# Nanobody swaps on a helical face of 2-iminobutanoate/2-iminopropanoate deaminase

A glutamate projects from one helix of 2-iminobutanoate/2-iminopropanoate deaminase, and the starting nanobody gathers CDR1 and CDR2 residues around it. The structures and binding effects described here are computed estimates that only experiments could confirm.

Target sequence: MKLIYTDQAPAAVGPYSQAVQLSNGFLYISGQLGFDPKTMVLGTDIQTQASQVLANINAILIAANYNKNNVVKTTILLKDINDFSVVNEVYETFFGLHKPARSTFAVKDLPKAGLVEIEIIAFK

Starting nanobody: QVQLQESGGGLVQPGGSLRLSCAASGSIFSIYIMGWYRQPPGKQREWVATITSRGNTRYADSVKGRFAISRDNAKNTVYLQMNDLKPEDTAVYYCNASYGMSESWGQGTQVTVSS

Modelled complex:
């Protein structure tokens, strides 16, 4: 089991890793919020946060020597279900023709007043 | 890479209306999520409105019911219709285009709401 780290995504500031890679080819990426990895500031709106979430995920994938086409499951957590259409368009553009399994649902709150959080399972 | 140019700002009395335009060039406009942001004097830039490539809209609470975002893909243009303007709407308004993880910004247009 290998713990993944990159300074191109927000540092893990608690009892978790950015990602955990198993020897069987599975990669588990912690739920990402829309923090800028350099400033640790959240974007002001759902479009900006969603874009940053996917950029953070992509950085972690690259650090683990995976890419977005290795993603098999995504889970999207929303503060407000009405933001789904914006998040879905950002998500669709990021994955292109690749269509992982997906769950999407609204939650009461996200950490640090985030508007969107996405967790990833990848396999290769 | 998309290039953006805002227009339509100006001086208006409280209660008045303005329509901002943002012309896009250099890329396929219809695939972008378009947005309006504003920077009031001495404050940080804040989100105003978003329109997705499919036409779904979202608004900041402070402008909901007064502002309307729309797009015309044939003219590569996004609009912000601003009604019932208030002094607190005074700001430089910026157009934003977003595609996946990428963003482009316009140069801004000044809106001043004053007697």
């Amino acid at each position: 089991m290998k713990l993944i780290y990159t300074d191109q995504a927000p540092a893990a500031v608690g009892p978790y890793s950015q990602a955990v890679q198993l020897s069987n080819g599975f990669l588990y990426i912690s739920g990402q919020l829309g923090f800028d990895p350099k400033t640790m500031v959240l974007g002001t709106d759902i479009q900006t946060q969603a874009s940053q979430v996917l950029a953070n995920i992509n950085a972690i994938l690259i650090a683990a020597n995976y890419n977005k086409n290795n993603v098999v499951k995504t889970t999207i957590l929303l503060k407000d279900i009405n933001d789904f259409s914006v998040v879905n368009e950002v998500y669709e553009t990021f994955f292109g023709l690749h269509k992982p399994a997906r769950s999407t649902f609204a939650v009461k709150d996200l950490p640090k007043a985030g508007l969107v959080e996405i967790e990833i399972i990848a396999f290769k | 890479q998309v290039q953006l140019q805002e227009s339509g700002g100006g001086l208006v009395q409280p209660g008045g209306s303005l329509r901002l335009s943002c012309a896009a060039s250099g890329s396929i406009f219809s695939i972008y999520i378009m947005g309006w942001y504003r920077q009031p004097p001495g404050k940080q830039r804040e989100w105003v409105a978003t329109i997705t490539s499919r036409g779904n809209t979202r608004y900041a609470d402070s402008v909901k019911g007064r502002f309307a975002i729309s797009r015309d893909n044939a003219k590569n243009t996004v609009y912000l219709q601003m009604n019932d303007l208030k002094p607190e709407d005074t700001a430089v308004y910026y157009c934003n285009a977003s595609y996946g993880m990428s963003e482009s910004w316009g140069q801004g247009t000044q809106v001043t709401v004053s007697s």

Numbering runs sequentially along each chain, with no antibody scheme. The glutamate is target E89, met by binder I33, T52, S53 and R54. CDR3 lies across target Q47, S51, L54, A55, T93 and F94, all helical, while framework Y37 and W47 rest against the target's loop residue D45. Each mutant is built on the best design so far and compared with it.

## S98L

S98L, in CDR3, comes out ahead in the prediction and is kept. The serine hydrogen-bonded to target Q47. Leucine gives up that bond but lies against both Q47 and S51, while binder T50 picks up a hydrogen bond to Q47. The likely gain is fuller coverage of the helix without leaving the glutamine unpaired.

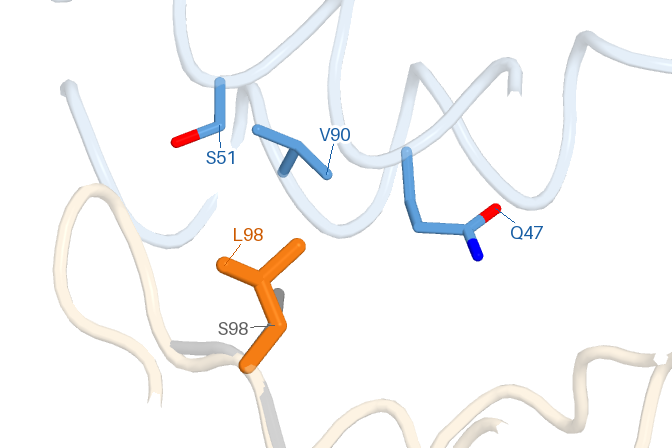
S98L with the old side chain in gray, the new one in orange, and target Q47, S51 and V90 in blue. These views use one predicted model apiece and draw its polar contacts as dashes; the text counts only contacts that most of the models share.

## S53N+R54H

The CDR2 pair S53N+R54H falls far behind in the prediction. Binder S53 hydrogen-bonded to target E89, and R54 formed salt bridges with E89 and E92. The mutant has no reliable placement on the target. A shorter, mostly neutral histidine would struggle to replace arginine here, though the asparagine may share the blame.

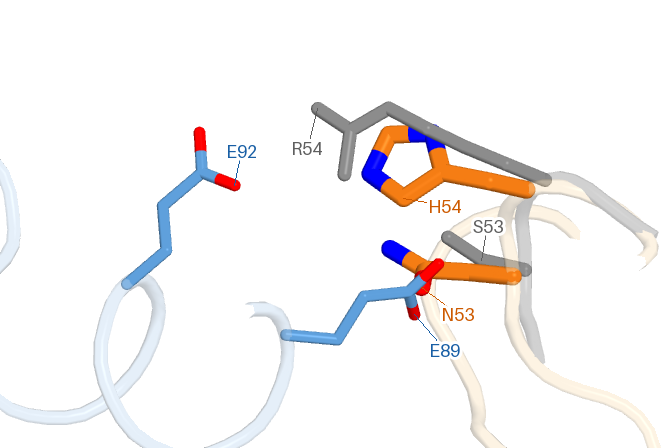
S53N+R54H overlaid on the earlier pose, beside target E89 and E92.

## T50R+R54K+L98E

With T50R+R54K+L98E, the predicted result is far behind. The model cannot settle on a complex, so there are no new contacts to read. The swaps put charges at both binder positions 50 and 98, which flanked target Q47, and shorten the side chain that reached E89 and E92. Any of these could be responsible.

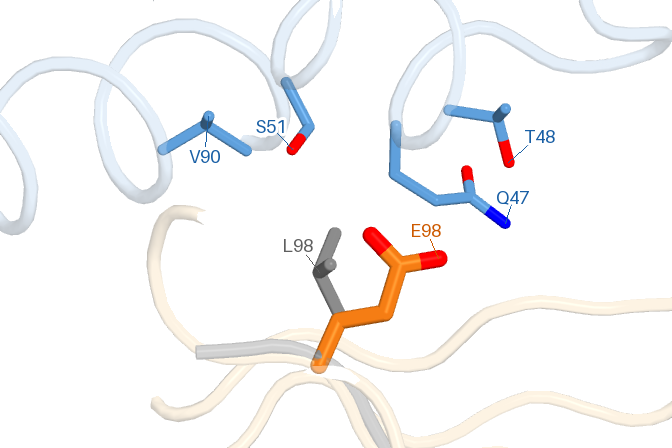
L98E laid onto the earlier pose, near target Q47, T48, S51 and V90.

## S53A+L98S

S53A+L98S comes out behind in the prediction. Alanine keeps the backbone hydrogen bond to target E89 but cannot make the side-chain one. Serine at binder 98 bonds to target Q47 again, but the S51 contact goes and binder T50 lets go of Q47. This reverses the earlier leucine gain, so the alanine's own cost is unclear.

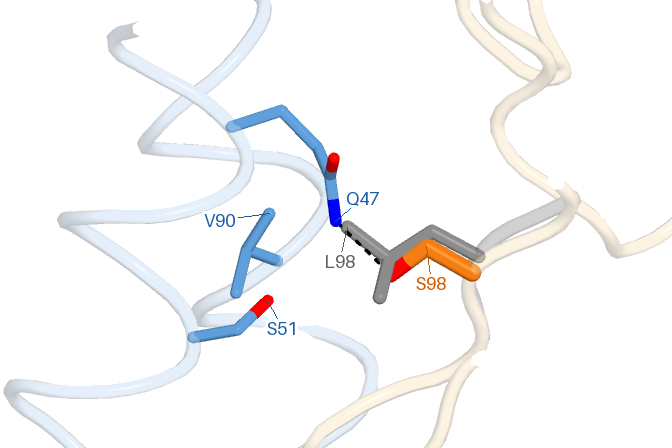
L98S beside target Q47, S51 and V90.

## N56T+M101K

The prediction puts N56T+M101K far behind. Binder N56 touched target S85, and M101 sat against A55 and F94, but the mutant finds no dependable pose. A charged lysine on that nonpolar patch is a plausible cause, although the threonine is never tested separately.

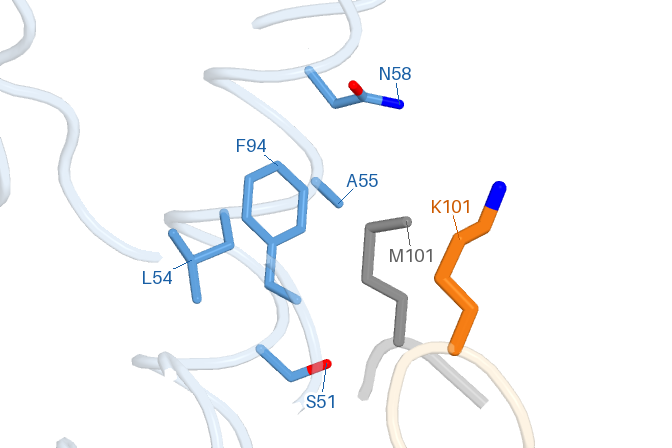
M101K near target S51, L54, A55, N58 and F94.

## T52L

On its own, T52L in CDR2 comes out behind in the prediction. Leucine retains threonine's contacts with target V86 and E89 and adds S85, but loses the hydrogen bond to E89. Nearby, binder N56 leaves S85, and binder R58 loses its salt bridge to target D80. New contacts form elsewhere, including a bond from the binder G100 backbone to target T93, but apparently do not compensate.

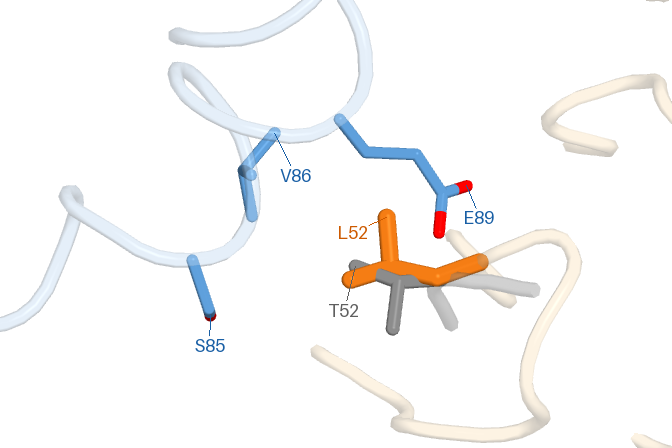
T52L against target S85, V86 and E89.

## I33Y

I33Y leaves the design far behind in the prediction. The CDR1 isoleucine rested against target E89, and with tyrosine there the nanobody cannot be placed with confidence. A broad, rigid ring may be too much for the space beside this helix.

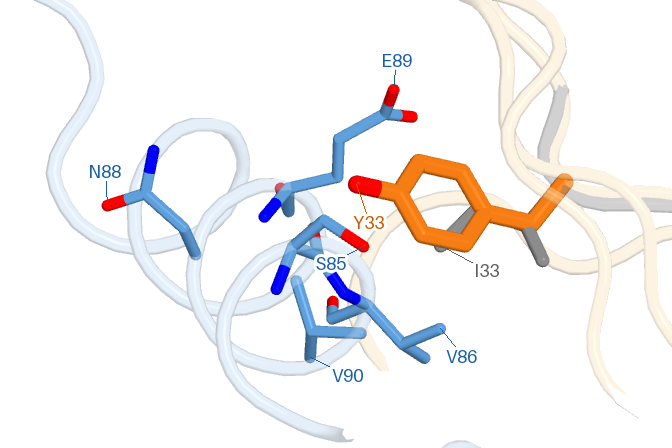
I33Y superimposed on the earlier pose, with target S85, V86, N88, E89 and V90.

## T50I+T52L+M101I

Together, T50I+T52L+M101I come out ahead in the prediction, and all three are carried forward. Binder I50 trades a hydrogen bond to target Q47 for packing against Q47 and V86, while L52 again covers S85, V86 and E89. Binder I101 extends methionine's contacts with target A55 and F94 to L54 and N58.

Since T52L alone fell behind, the gain presumably comes from the other swaps or from the combination. Neighboring I50 and L52 may form a better nonpolar cover for V86 together.

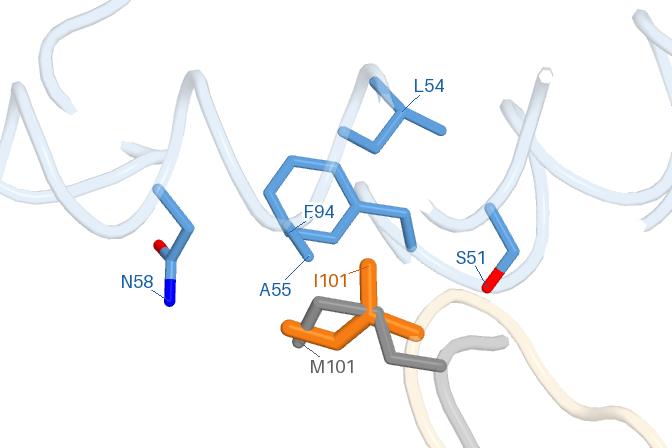
M101I among target S51, L54, A55, N58 and F94.

## L52T+I101F

L52T+I101F drops far behind in the prediction. Threonine restores its hydrogen bond to target E89, and binder R58 regains target D80. Phenylalanine touches the same target residues as isoleucine, while the binder G100 backbone loses its bond to target T93. The contacts hardly explain so large a fall, though the ring may fit poorly or I50 may need leucine beside it.

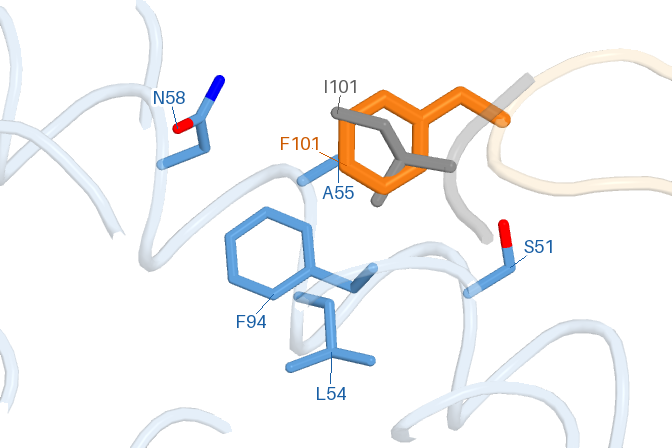
I101F facing target S51, L54, A55, N58 and F94.

## I101V

Trimming the side chain with I101V puts the mutant behind in the prediction. Valine still meets target L54, A55 and F94 but no longer reaches N58. Isoleucine's extra carbon seems to help fill this patch.

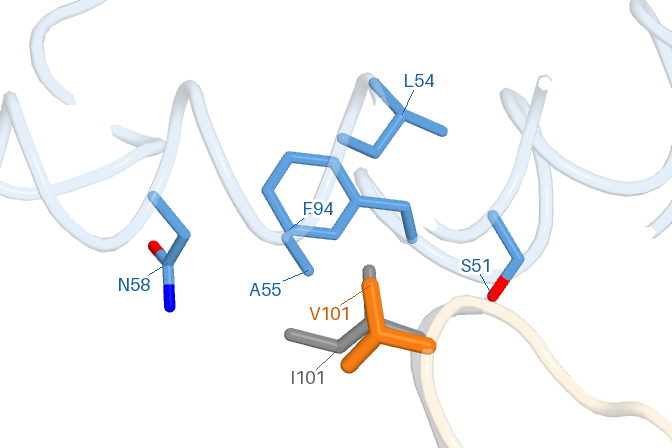
I101V with target S51, L54, A55, N58 and F94.

## L52N

L52N comes out far behind in the prediction. Leucine lay across target S85, V86 and E89, and its replacement yields no trustworthy pose. Asparagine is similar in size but polar, so it probably makes a poor cover for the valine.

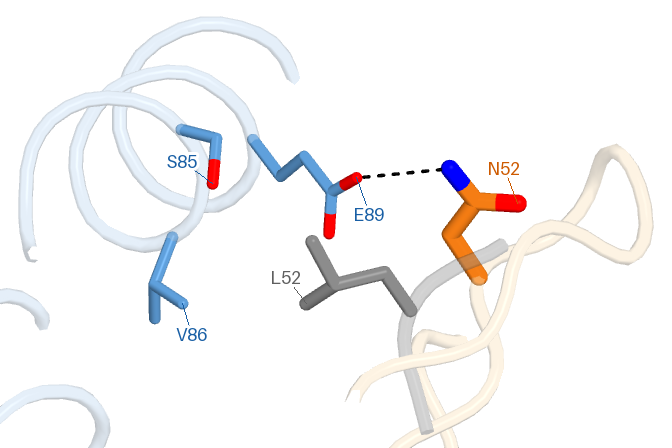
L52N near target S85, V86 and E89.

## L52D

For L52D, the predicted outcome is far behind as well, again without a settled complex. Aspartate removes the same nonpolar cover and would bring a negative charge close to target E89, where repulsion is likely.

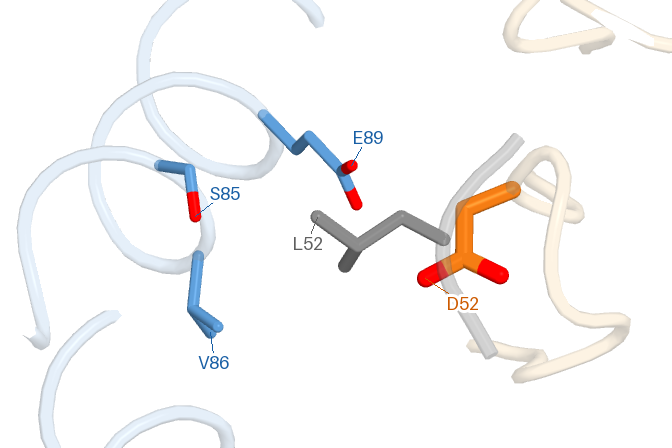
L52D next to target S85, V86 and E89.

## E103H

E103H, in CDR3, moves ahead in the prediction and joins the best design so far. The glutamate had no steady contact with the target, whereas histidine hydrogen-bonds to target S51. Removing a negative charge near a fairly acidic surface may also help.

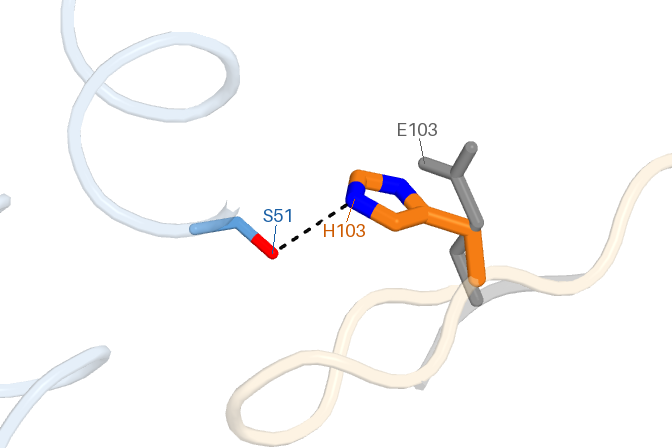
E103H beside target S51.

## G100V

The prediction places G100V far behind. The glycine backbone hydrogen-bonded to target S51 and T93. Valine keeps the S51 bond and leans on T93 and F94, but the T93 bond disappears and binder I101 loses target L54, N58 and F94. The added side chain appears to push its neighbor off the nonpolar patch.

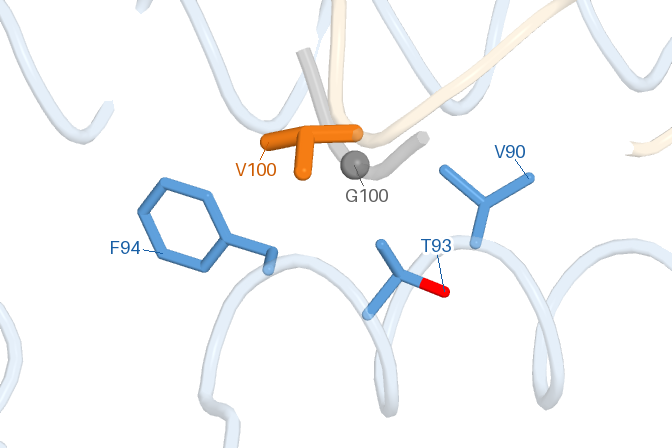
G100V against target V90, T93 and F94.

## R58A+G100V

R58A+G100V also comes out far behind in the prediction. Binder R58 formed a salt bridge with target D83 and lay against V86, which alanine only grazes. Binder V100 again lacks the backbone bond to target T93. G100V is already very costly alone, so the arginine's worth cannot be read from this mutant.

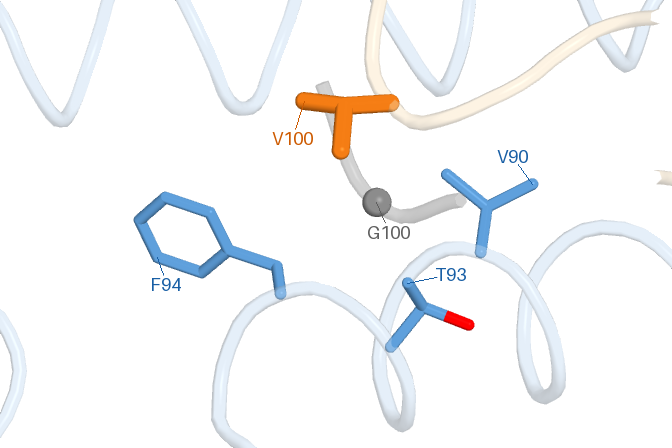
G100V, in the double mutant, near target V90, T93 and F94.

## Y32K+I33M

In CDR1, Y32K+I33M comes out ahead in the prediction, and both swaps stay. Binder Y32 made no steady contact, and lysine just brushes target E89. Methionine keeps isoleucine's contact with E89 and also reaches target Q47 and V86. Its flexible chain may fit where tyrosine's ring did not, though lysine's charge could contribute to the gain.

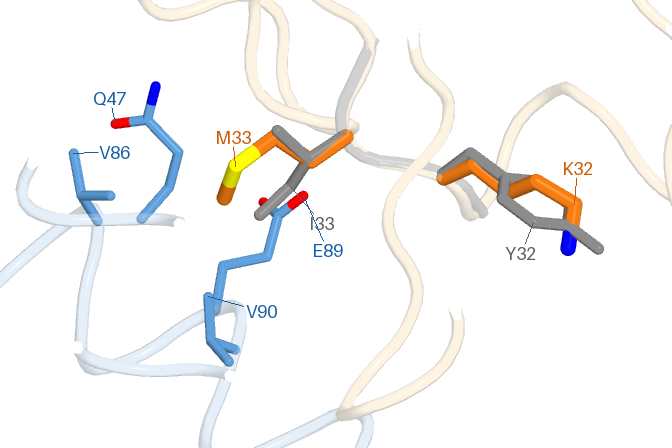
Y32K+I33M with target Q47, V86, E89 and V90.

## K32W+L52N+Y99H

K32W+L52N+Y99H ends up behind in the prediction. Tryptophan makes no steady contact, and histidine touches target T93 as tyrosine did. In this background asparagine does allow a pose and hydrogen-bonds to target E89, but it gives up S85 and V86, and binder M33 loses V86 too. Uncovering the valine is a likely cost, though the three swaps cannot be separated.

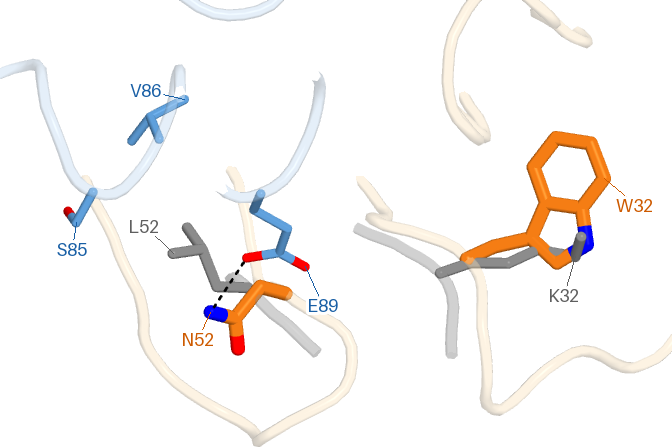
K32W and L52N near target S85, V86 and E89.

## What this target wants from a binder

The best design overall carries Y32K+I33M+T50I+T52L+S98L+M101I+E103H and comes out far ahead of the start in the prediction, with a confidently modelled interface.

Final nanobody: QVQLQESGGGLVQPGGSLRLSCAASGSIFSIKMMGWYRQPPGKQREWVAIILSRGNTRYADSVKGRFAISRDNAKNTVYLQMNDLKPEDTAVYYCNALYGISHSWGQGTQVTVSS

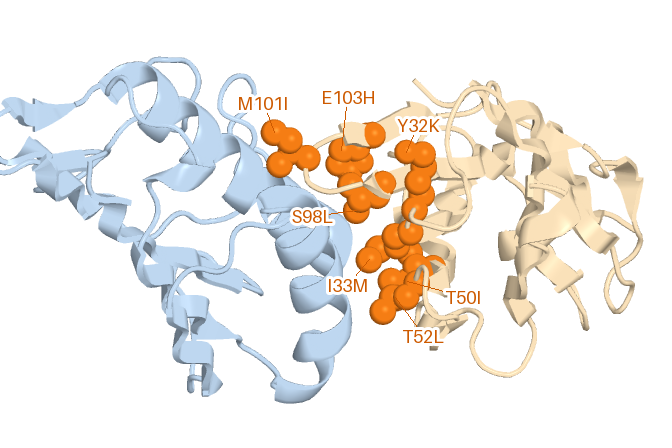
The final complex, with the target in pale blue, the binder in pale orange and the changed side chains as orange spheres.

The predictions favor an aliphatic cover over target Q47, S51 and V86, supplied by binder M33, I50, L52 and L98. Leucine at 52 appears to depend on its context, since it falls behind when introduced alone. On the target's L54, A55 and F94 patch, they favor isoleucine at binder 101 over the shorter valine. Glycine at binder 100 seems to let the backbone approach target S51 and T93, and histidine at 103 adds a bond to S51.

Polar partners surround this center in the model. Binder S53 bonds to target E89, binder R54 pairs with target E92, and binder R58 with target D83. Framework Y37 bonds to target D45, Q47 and T48. None of these binder residues is swapped alone, so their individual value is uncertain.

The predictions argue against tyrosine at binder 33, asparagine or aspartate at 52, and valine at 100. Charges at binder 50, 98 or 101 and phenylalanine at 101 also look unfavorable, though that evidence comes only from combined swaps.